# Fitting a minibinder to a DUF7659 protein

A phenylalanine projects from one helix of the target, a DUF7659 family protein from Pseudoalteromonas, into a site made of helices, short strands and loops. The starting binder was an 87-residue miniprotein.

Target sequence: MSLQNYLNTPMGILYSEMGAFFSFSSEQFNKKKVENTIYVSLGAGLLVPKCNVKSFIEEFDKIKDAAIKQDIEDNGIDAIILRELSNYECFYTGEIEDCVEALKCYSITETQIYTVFNFHRE

Starting binder: MEDDFFNEFDIIEFIMKNTKPTAEEKAKAAIYKEAMKKLEKELANALKELEKDGSEEVKRKIKKLGKLLMNYLISTIHFLKKLLENN

Folding the sequences together gives this model.
């Protein structure tokens, strides 16, 4: 139950279209690489052909924005906040920082998160 | 050696070397790189564990790391867009 539910399918298509893949070892890289292709790491094991990096960044951003929009339309802001507070165990720890980071891309403020957090503690 | 190959083709390092980043931008780049290195190691180890032990605990660990990976990719791609726009 997260943004990933909205990202999985379109991101899979993007990886395939751009020749991108994840690799965490030289063995994986050598199995998956295309000959005569220069790869660039975007971090966390994600490799993208250098010629596709700009397009990948642009398309990823569009997919992210569409996924966030769909999540908000389906669930609503308060339900999303409550979901992420639960996903990061904020009611257990008393700390919301992981939730704040997760919701920055939604333009959901720390104040909005605290409002939901405090309401559901009572 | 294997880790060195991936590090040499790191887009953050490439952009930082070919632009004039502010001190604040340099600090953010270091944070993202360190977070990504940690996540890469954790995920690589978990994938090795999965090969030996397909337990539900190992599967849950990989699922959690996948969520963290996506959060950091979103942040990294936003940071990269910002750097490219400023330079």
């Amino acid at each position: 139950m997260s943004l990933q539910n909205y990202l999985n399918t379109p991101m899979g298509i993007l990886y395939s279209e751009m020749g991108a893949f994840f690799s965490f070892s030289s063995e994986q890289f050598n199995k998956k690489k295309v000959e005569n292709t220069i790869y660039v790491s975007l971090g966390a094991g994600l490799l993208v052909p250098k010629c596709n990096v700009k397009s990948f960044i642009e398309e990823f951003d569009k997919i992210k924005d569409a996924a966030i929009k769909q999540d908000i339309e389906d669930n609503g802001i308060d339900a999303i906040i409550l979901r992420e507070l639960s996903n990061y165990e904020c009611f257990y720890t008393g700390e919301i920082e992981d939730c704040v980071e997760a919701l920055k891309c939604y333009s959901i403020t720390e104040t909005q998160i605290y409002t939901v957090f405090n309401f559901h503690r009572e | 050696m294997e880790d060195d190959f991936f590090n040499e083709f790191d887009i953050i390092e490439f952009i930082m070397k070919n632009t004039k980043p502010t001190a604040e931008e340099k600090a953010k780049a270091a944070i993202y790189k360190e977070a990504m290195k940690k996540l890469e190691k954790e995920l690589a180890n978990a994938l090795k564990e999965l090969e030996k032990d397909g337990s539900e605990e190992v599967k849950r660990k990989i699922k959690k790391l996948g969520k963290l990976l996506m959060n950091y990719l979103i942040s990294t791609i936003h940071f990269l867009k910002k750097l490219l726009e400023n330079n």

That phenylalanine is Phe60. The binder's third helix lay against it and nearby target residues Leu7 and Ile57. Its second helix met the target's Phe24 and Ala44, while its N-terminal segment ran beside the strand carrying target Ser41.

All structures and outcomes here were predicted by computer, and none was measured. Each design mutated the current lead, the best binder up to that point, and was compared with it.

## 1. M70F

The binder's Met70, in the third helix, rested on target Leu7. Replacing it with phenylalanine was computed to be favorable, and this design became the current lead. Phe70 kept Leu7 and also reached target Phe60, although binder residues Phe9 and Ile11 lost their backbone hydrogen bonds to target Ser41. A broad, rigid ring probably covered this hydrophobic patch better than flexible methionine.

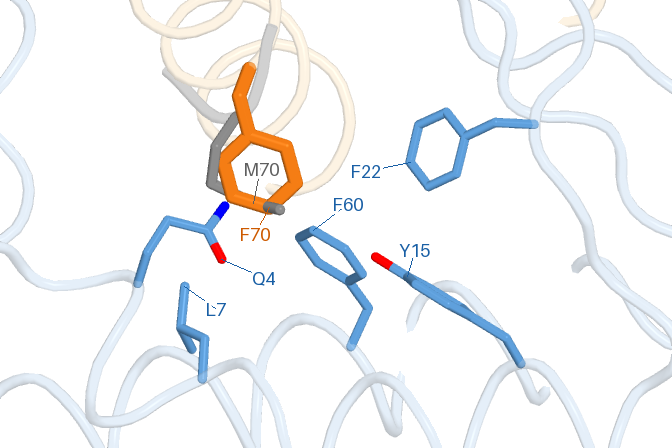
M70F near target Leu7 and Phe60, with the old side chain in gray, the new one in orange and target residues in blue. Here and below, any dashes link polar atoms that lie close in one sampled model; the description keeps to bonds found in a majority of the models.

## 2. L43I, L68E, S75I

In the binder, Leu43 touched target Phe24, Leu68 lay against target Tyr88 and Asp98, and Ser75 grazed target Glu101. The combination was computed to be strongly unfavorable. Ile43 still met Phe24, but Glu68 and Ile75 found no lasting partners, and the binder shifted, separating Phe70 from target Phe60. Repulsion between Glu68 and Asp98 is a plausible cause, though it was not tested separately.

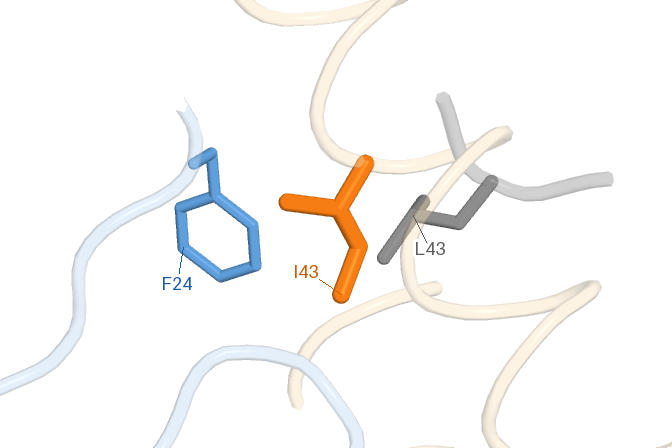
L43I beside target Phe24.

## 3. F5G, K64H, Y72I

The binder's Phe5 only brushed target Ser26, its Lys64 only brushed target Tyr88, and its Tyr72 had no regular partner. Together the mutations were computed to be favorable, and all were carried forward. His64 hydrogen-bonded to target Asp98, while Gly5 and Ile72 made no persistent contact. Binder Lys67 also gained a hydrogen bond to the backbone of target Asn87. These polar links may explain the gain, but no single mutation can be credited.

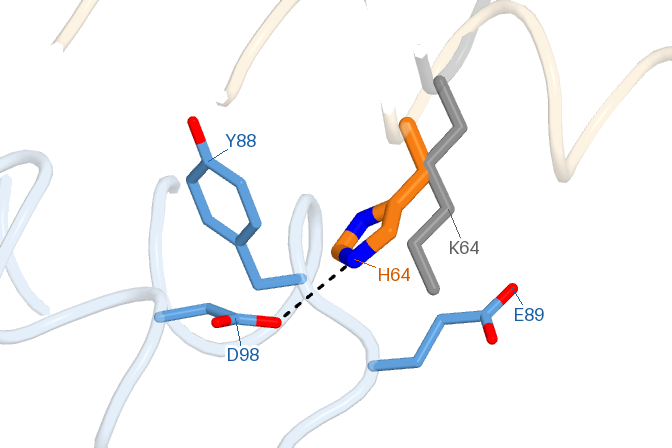
K64H with target Tyr88, Glu89 and Asp98.

## 4. F6L

Phe6, in the binder's N-terminal loop, leaned on target Phe29 and Leu47. Leucine here was computed to be neutral, leaving the current lead in place. It touched the same residues, suggesting that this contact did not need an aromatic ring.

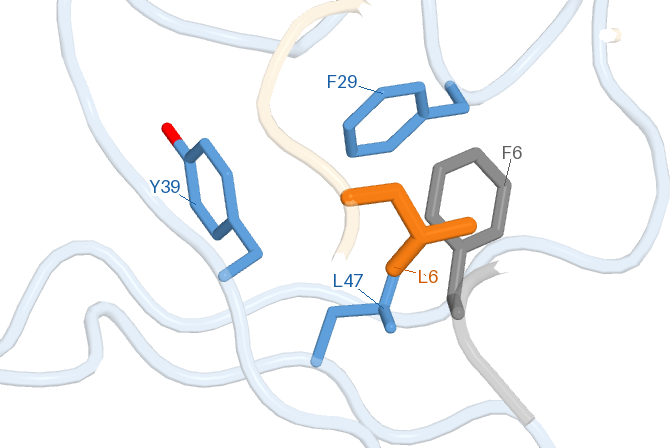
F6L near target Phe29, Tyr39 and Leu47, with the old binder overlaid on the new pose.

## 5. F9H

The binder's first helix set Phe9 against target Val40. The computed effect of histidine was negligible, and it was not kept. Binder His9 and Ile11 formed backbone hydrogen bonds with target Ser41, while binder Phe6 left target Phe29. The gains and losses may have canceled.

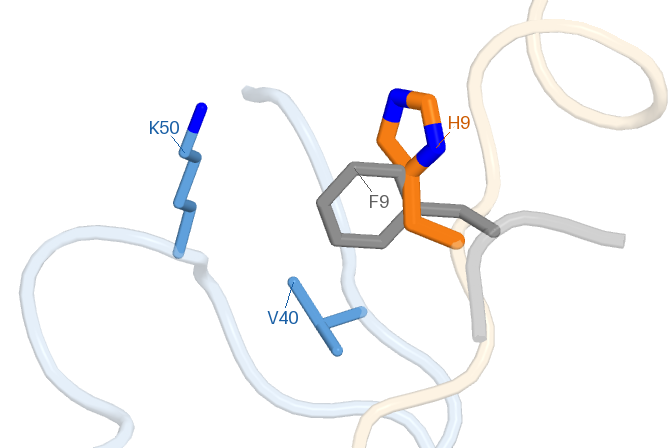
F9H near target Val40 and Lys50.

## 6. F70S, L73I, K81R

All three positions lie on the binder's third helix. Phe70 covered target Gln4, Leu7 and Phe60; Leu73 met target Phe22, Leu42, Ala44 and Leu46; and Lys81 touched target Ile57 and formed a salt bridge with target Asp61. This design was computed to be unfavorable. Ser70 only skimmed Gln4, Ile73 traded leucine's partners for Phe60, and Arg81 lay along the target helix without the salt bridge. Lost hydrophobic packing was a likely contributor.

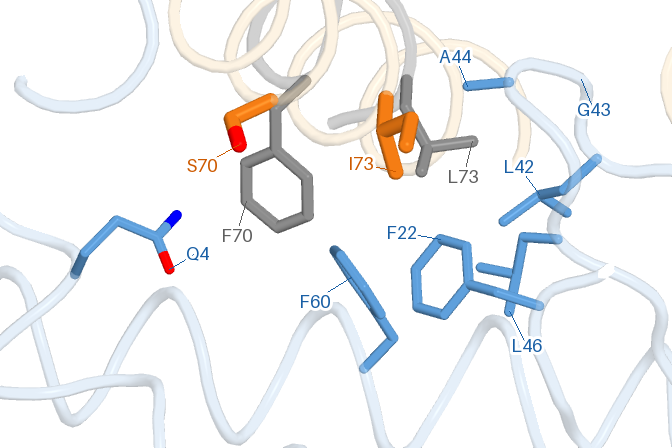
L73I and F70S amid target Gln4, Phe22, Leu42, Ala44, Leu46 and Phe60.

## 7. E8I, K81R

Glu8, in the binder's first helix, had no consistent contact, while its Lys81 touched target Ile57 and paired with target Asp61. The result was computed to be favorable, making this the current lead. Ile8 settled against target Leu42, and the backbones of binder Ile8 and Phe6 hydrogen-bonded to target Ser41. Arg81 preserved the salt bridge. Isoleucine suits an extended backbone and a nonpolar neighbor, so it may have secured the strand pairing, but its share cannot be separated from arginine's.

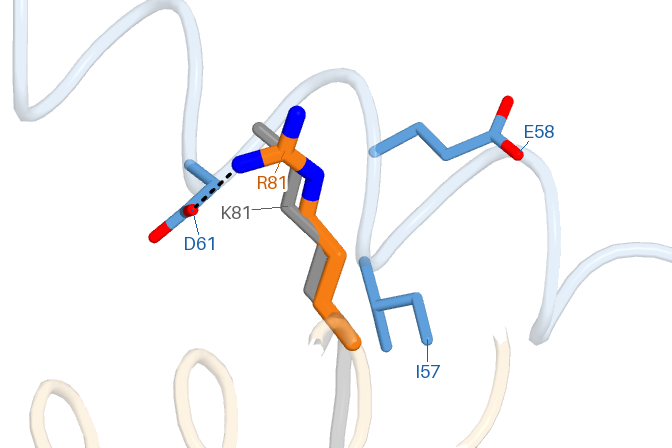
K81R beside target Ile57, Glu58 and Asp61.

## 8. F70N, R81P

The binder's Phe70 sat on target Gln4, Leu7 and Phe60, and its Arg81 paired with target Asp61. Mutating both was computed to be highly unfavorable. No reliable binding arrangement emerged, so new contacts could not be read. Asparagine is a poor match for a greasy patch, and proline removes the charge and disrupts helices; either could have been responsible.

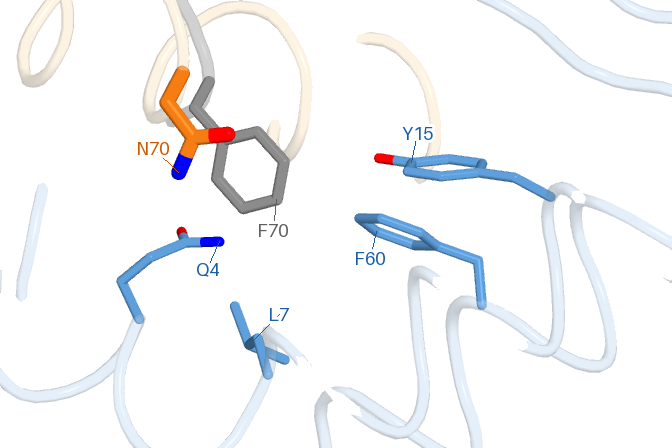
F70N with target Gln4, Leu7, Tyr15 and Phe60.

## 9. N7P, F70M

The binder's loop residue Asn7 touched target Ser41, while Phe70 occupied the patch around target Leu7 and Phe60. This pair was computed to be unfavorable. The binder moved: Pro7 met target Ile38 and hydrogen-bonded through its backbone to target Tyr39, and binder Phe6 and Ile8 lost their bonds to Ser41. Met70 barely reached target Gln4. Both the slipped strand pairing and the missing ring may have mattered.

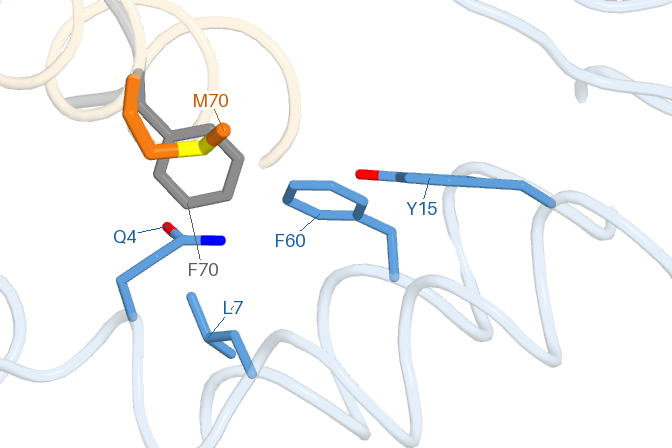
F70M near target Gln4, Leu7, Tyr15 and Phe60.

## 10. I77V

Ile77, on the binder's third helix, contacted target Ile57 and Phe60. Shortening it to valine was computed to make little difference, and the current lead stood. Val77 retained both partners, while binder Leu73 gained contact with Phe60 and binder Arg81 with Ile57, perhaps compensating for the missing carbon.

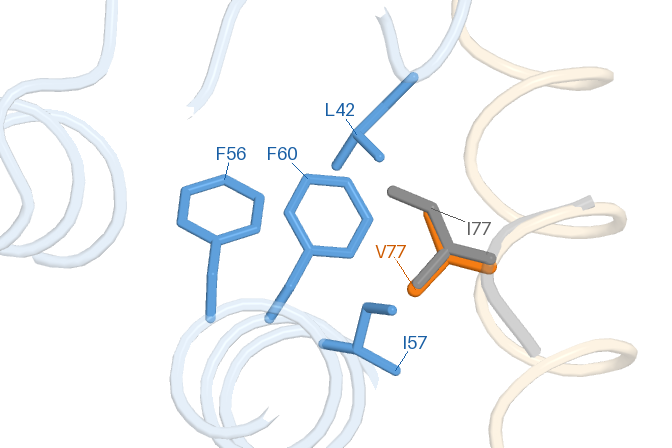
I77V among target Leu42, Phe56, Ile57 and Phe60.

## 11. I8H, F70Y, L73Y

Binder Ile8 engaged target Ser41 and Leu42, Phe70 covered target Gln4, Leu7 and Phe60, and Leu73 nestled among target Leu42, Ala44 and Leu46. The design was computed to be markedly unfavorable. The binder shifted, and His8 lost the backbone bond to Ser41. Tyr70 hydrogen-bonded to target Tyr15 but left Phe60, while Tyr73 bonded to the backbone of target Gly43 and left Ala44 and Leu46. The new hydrogen bonds apparently could not make up for the disturbed packing.

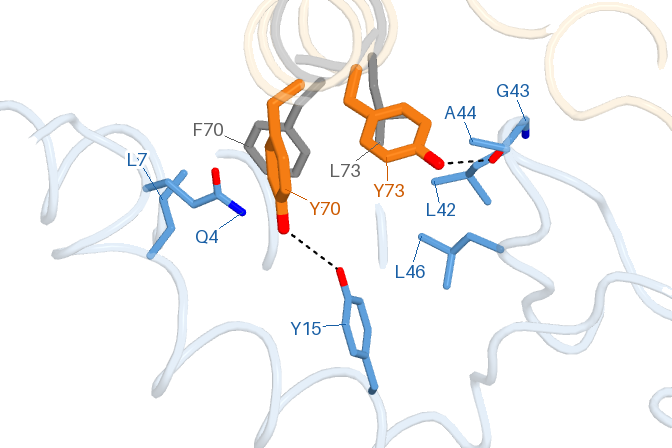
L73Y and F70Y with target Leu7, Tyr15, Leu42, Gly43, Ala44 and Leu46.

## 12. D3H

Asp3, near the binder's N-terminus, had no stable target contact. Histidine was computed to be essentially neutral and was not adopted. It found no partner either, as might be expected outside the interface, although binder Phe6 lost touch with target Val40.

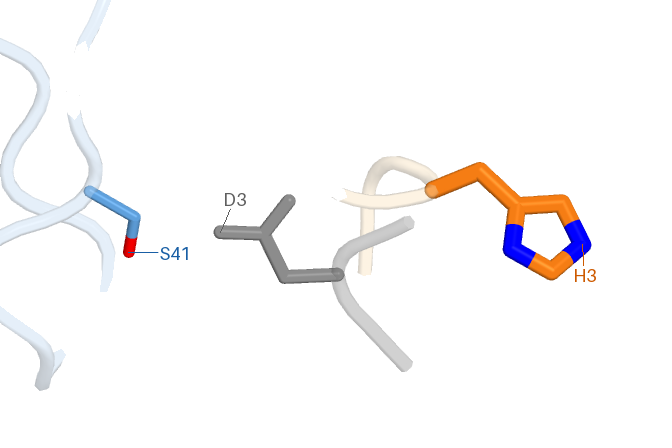
D3H shown with target Ser41.

## 13. I11V, L69A, R81Q

The binder's Ile11 lightly touched target Val40 and Val53, Leu69 rested on target Ala44, and Arg81 paired with target Asp61. These mutations were computed to be unfavorable by a wide margin. Val11 lost regular contact, Ala69 hardly reached Ala44, and Gln81 stayed against the target helix without a salt bridge. Binder Lys67 also let go of target Asn87 and Tyr88. Smaller hydrophobic side chains and the lost charge could each have contributed.

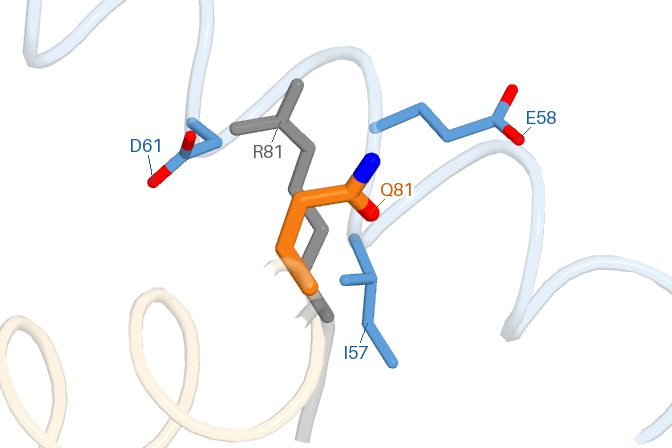
R81Q beside target Ile57, Glu58 and Asp61.

## 14. D3L, L47M, L73Y

Binder Asp3 had no regular partner, binder Leu47 in the second helix touched target Phe24, and binder Leu73 met target Leu42, Ala44 and Leu46. The outcome was computed to be severely unfavorable. The complex could not be modelled with confidence. Tyr73 also appeared in design 11, raising the suspicion that it is too bulky here, but it was never tried alone.

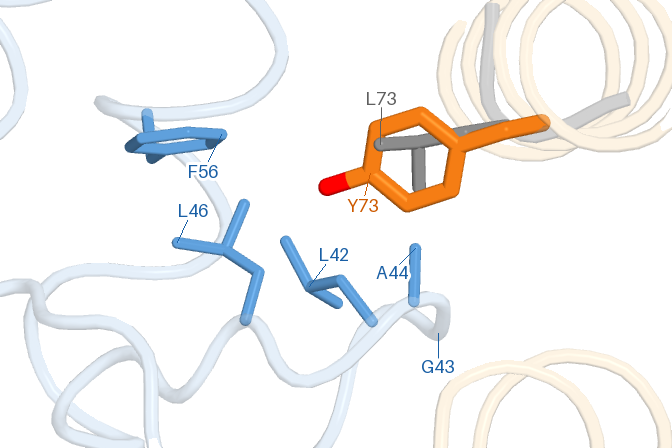
L73Y near target Leu42, Gly43, Ala44, Leu46 and Phe56.

## 15. L47I, K67Q, I72R

The binder's Leu47 lay on target Phe24, Lys67 bonded to the backbone of target Asn87 and leaned on target Tyr88, and Ile72 just reached target Glu101. Collectively, the mutations were computed to be unfavorable. Arg72 made a salt bridge with Glu101, but Ile47 lost Phe24, and Gln67 kept only Tyr88. The new charge pair seemingly did not offset those losses.

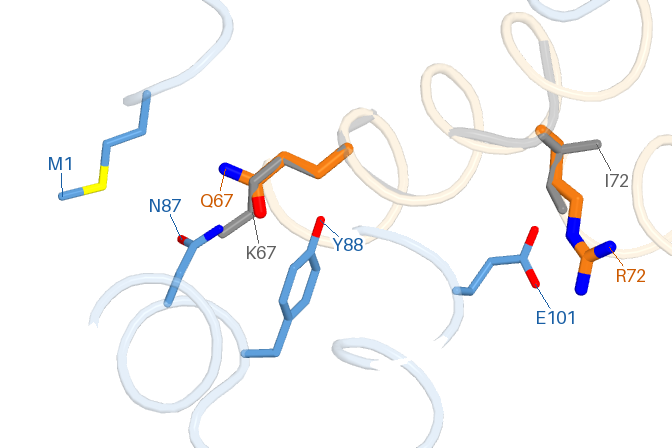
K67Q and I72R with target Asn87, Tyr88 and Glu101.

## 16. K67E

Binder Lys67, which contacted the backbone of target Asn87 and the side of target Tyr88, had its charge reversed. This was computed to be unfavorable. Glu67 still touched Tyr88 and hydrogen-bonded to Asn87, but no longer to its backbone. Lysine can donate a hydrogen bond to a backbone carbonyl, whereas charged glutamate cannot and may also be repelled by this acidic region of the target.

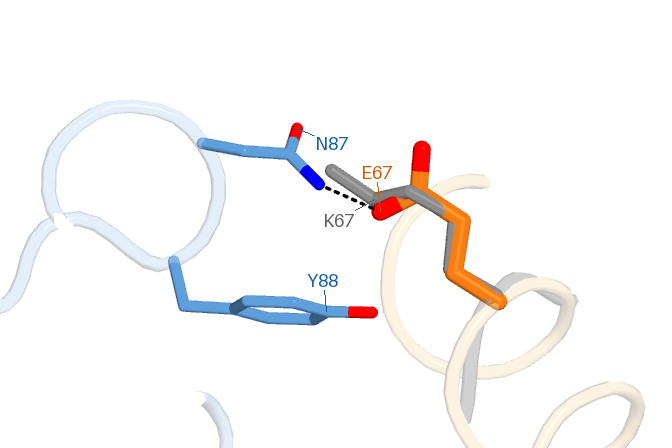
K67E beside target Asn87 and Tyr88.

## 17. F6I, K67R

The binder's Phe6 touched target Val40 and paired with the backbone of target Ser41, while Lys67 engaged target Asn87 and Tyr88. No appreciable change was computed, so the current lead remained. Ile6 kept its predecessor's contacts and added target Lys50, and Arg67 preserved the bond to the Asn87 backbone. Each replacement appeared to supply the chemistry its position needed.

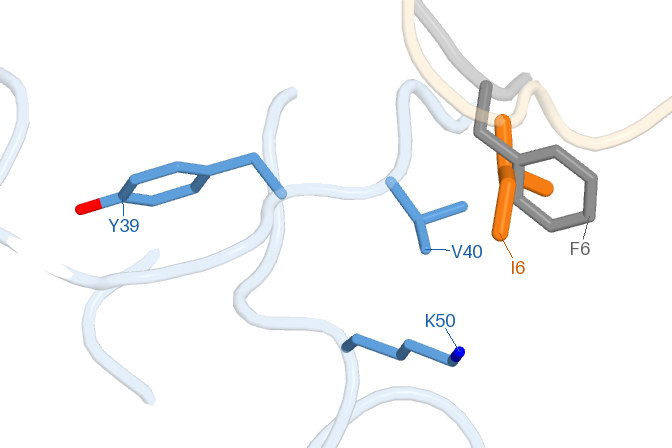
F6I near target Tyr39, Val40 and Lys50.

## 18. K67Y, R81L

Binder Lys67 held target Asn87 and Tyr88, and farther along the same helix Arg81 paired with target Asp61. Replacing both was computed to be very unfavorable. The prediction gave no trustworthy placement for the binder. Removing both positive charges probably cost the polar links on either side of the hydrophobic center, though their separate effects were unresolved.

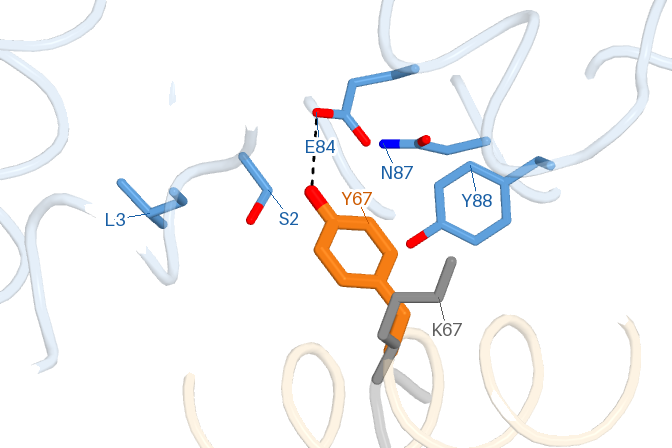
K67Y with target Leu3, Glu84, Asn87 and Tyr88.

## The resulting binder

Design 7 was the best overall, carrying F5G, E8I, K64H, M70F, Y72I and K81R. It was computed to be far more favorable than the starting binder, with a confidently predicted interface.

Final binder: MEDDGFNIFDIIEFIMKNTKPTAEEKAKAAIYKEAMKKLEKELANALKELEKDGSEEVKRKIKHLGKLLFNILISTIHFLRKLLENN

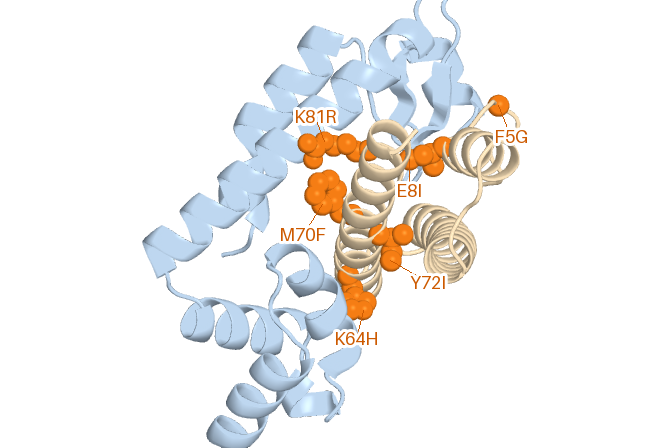
The final complex, with the target in pale blue, the binder in pale orange and side chains that differ from the start as orange spheres.

## What this target wants

The predictions favor a hydrophobic face on the binder's third helix. Phenylalanine at position 70, spanning target Leu7 and Phe60, was the only improvement demonstrated in isolation. Around it, binder Leu69 and Leu73 covered the region of target Ala44, while Ile74, Ile77, Leu80 and Leu84 followed the target helix bearing Ile57 and Phe60. Valine also served at 77.

They also favor positive charges flanking that face: lysine or arginine at binder position 67 for the backbone of target Asn87, and at 81 for target Asp61. Binder Leu68 and Asn71 engaged target Tyr88, and binder Leu43 and Leu47 covered target Phe24. At the N-terminus, the best model paired binder positions 6 and 8 with the backbone of target Ser41, with isoleucine at 8 against target Leu42. Position 6 tolerated several hydrophobic side chains.

The clearest thing to avoid in these models was glutamate at binder position 67. Evidence from combined mutations also argued, less firmly, against small or polar residues at 70, tyrosine at 73, glutamate at 68, alanine at 69, proline at 7 and uncharged residues at 81. New hydrogen bonds or salt bridges did not rescue designs that gave up established packing.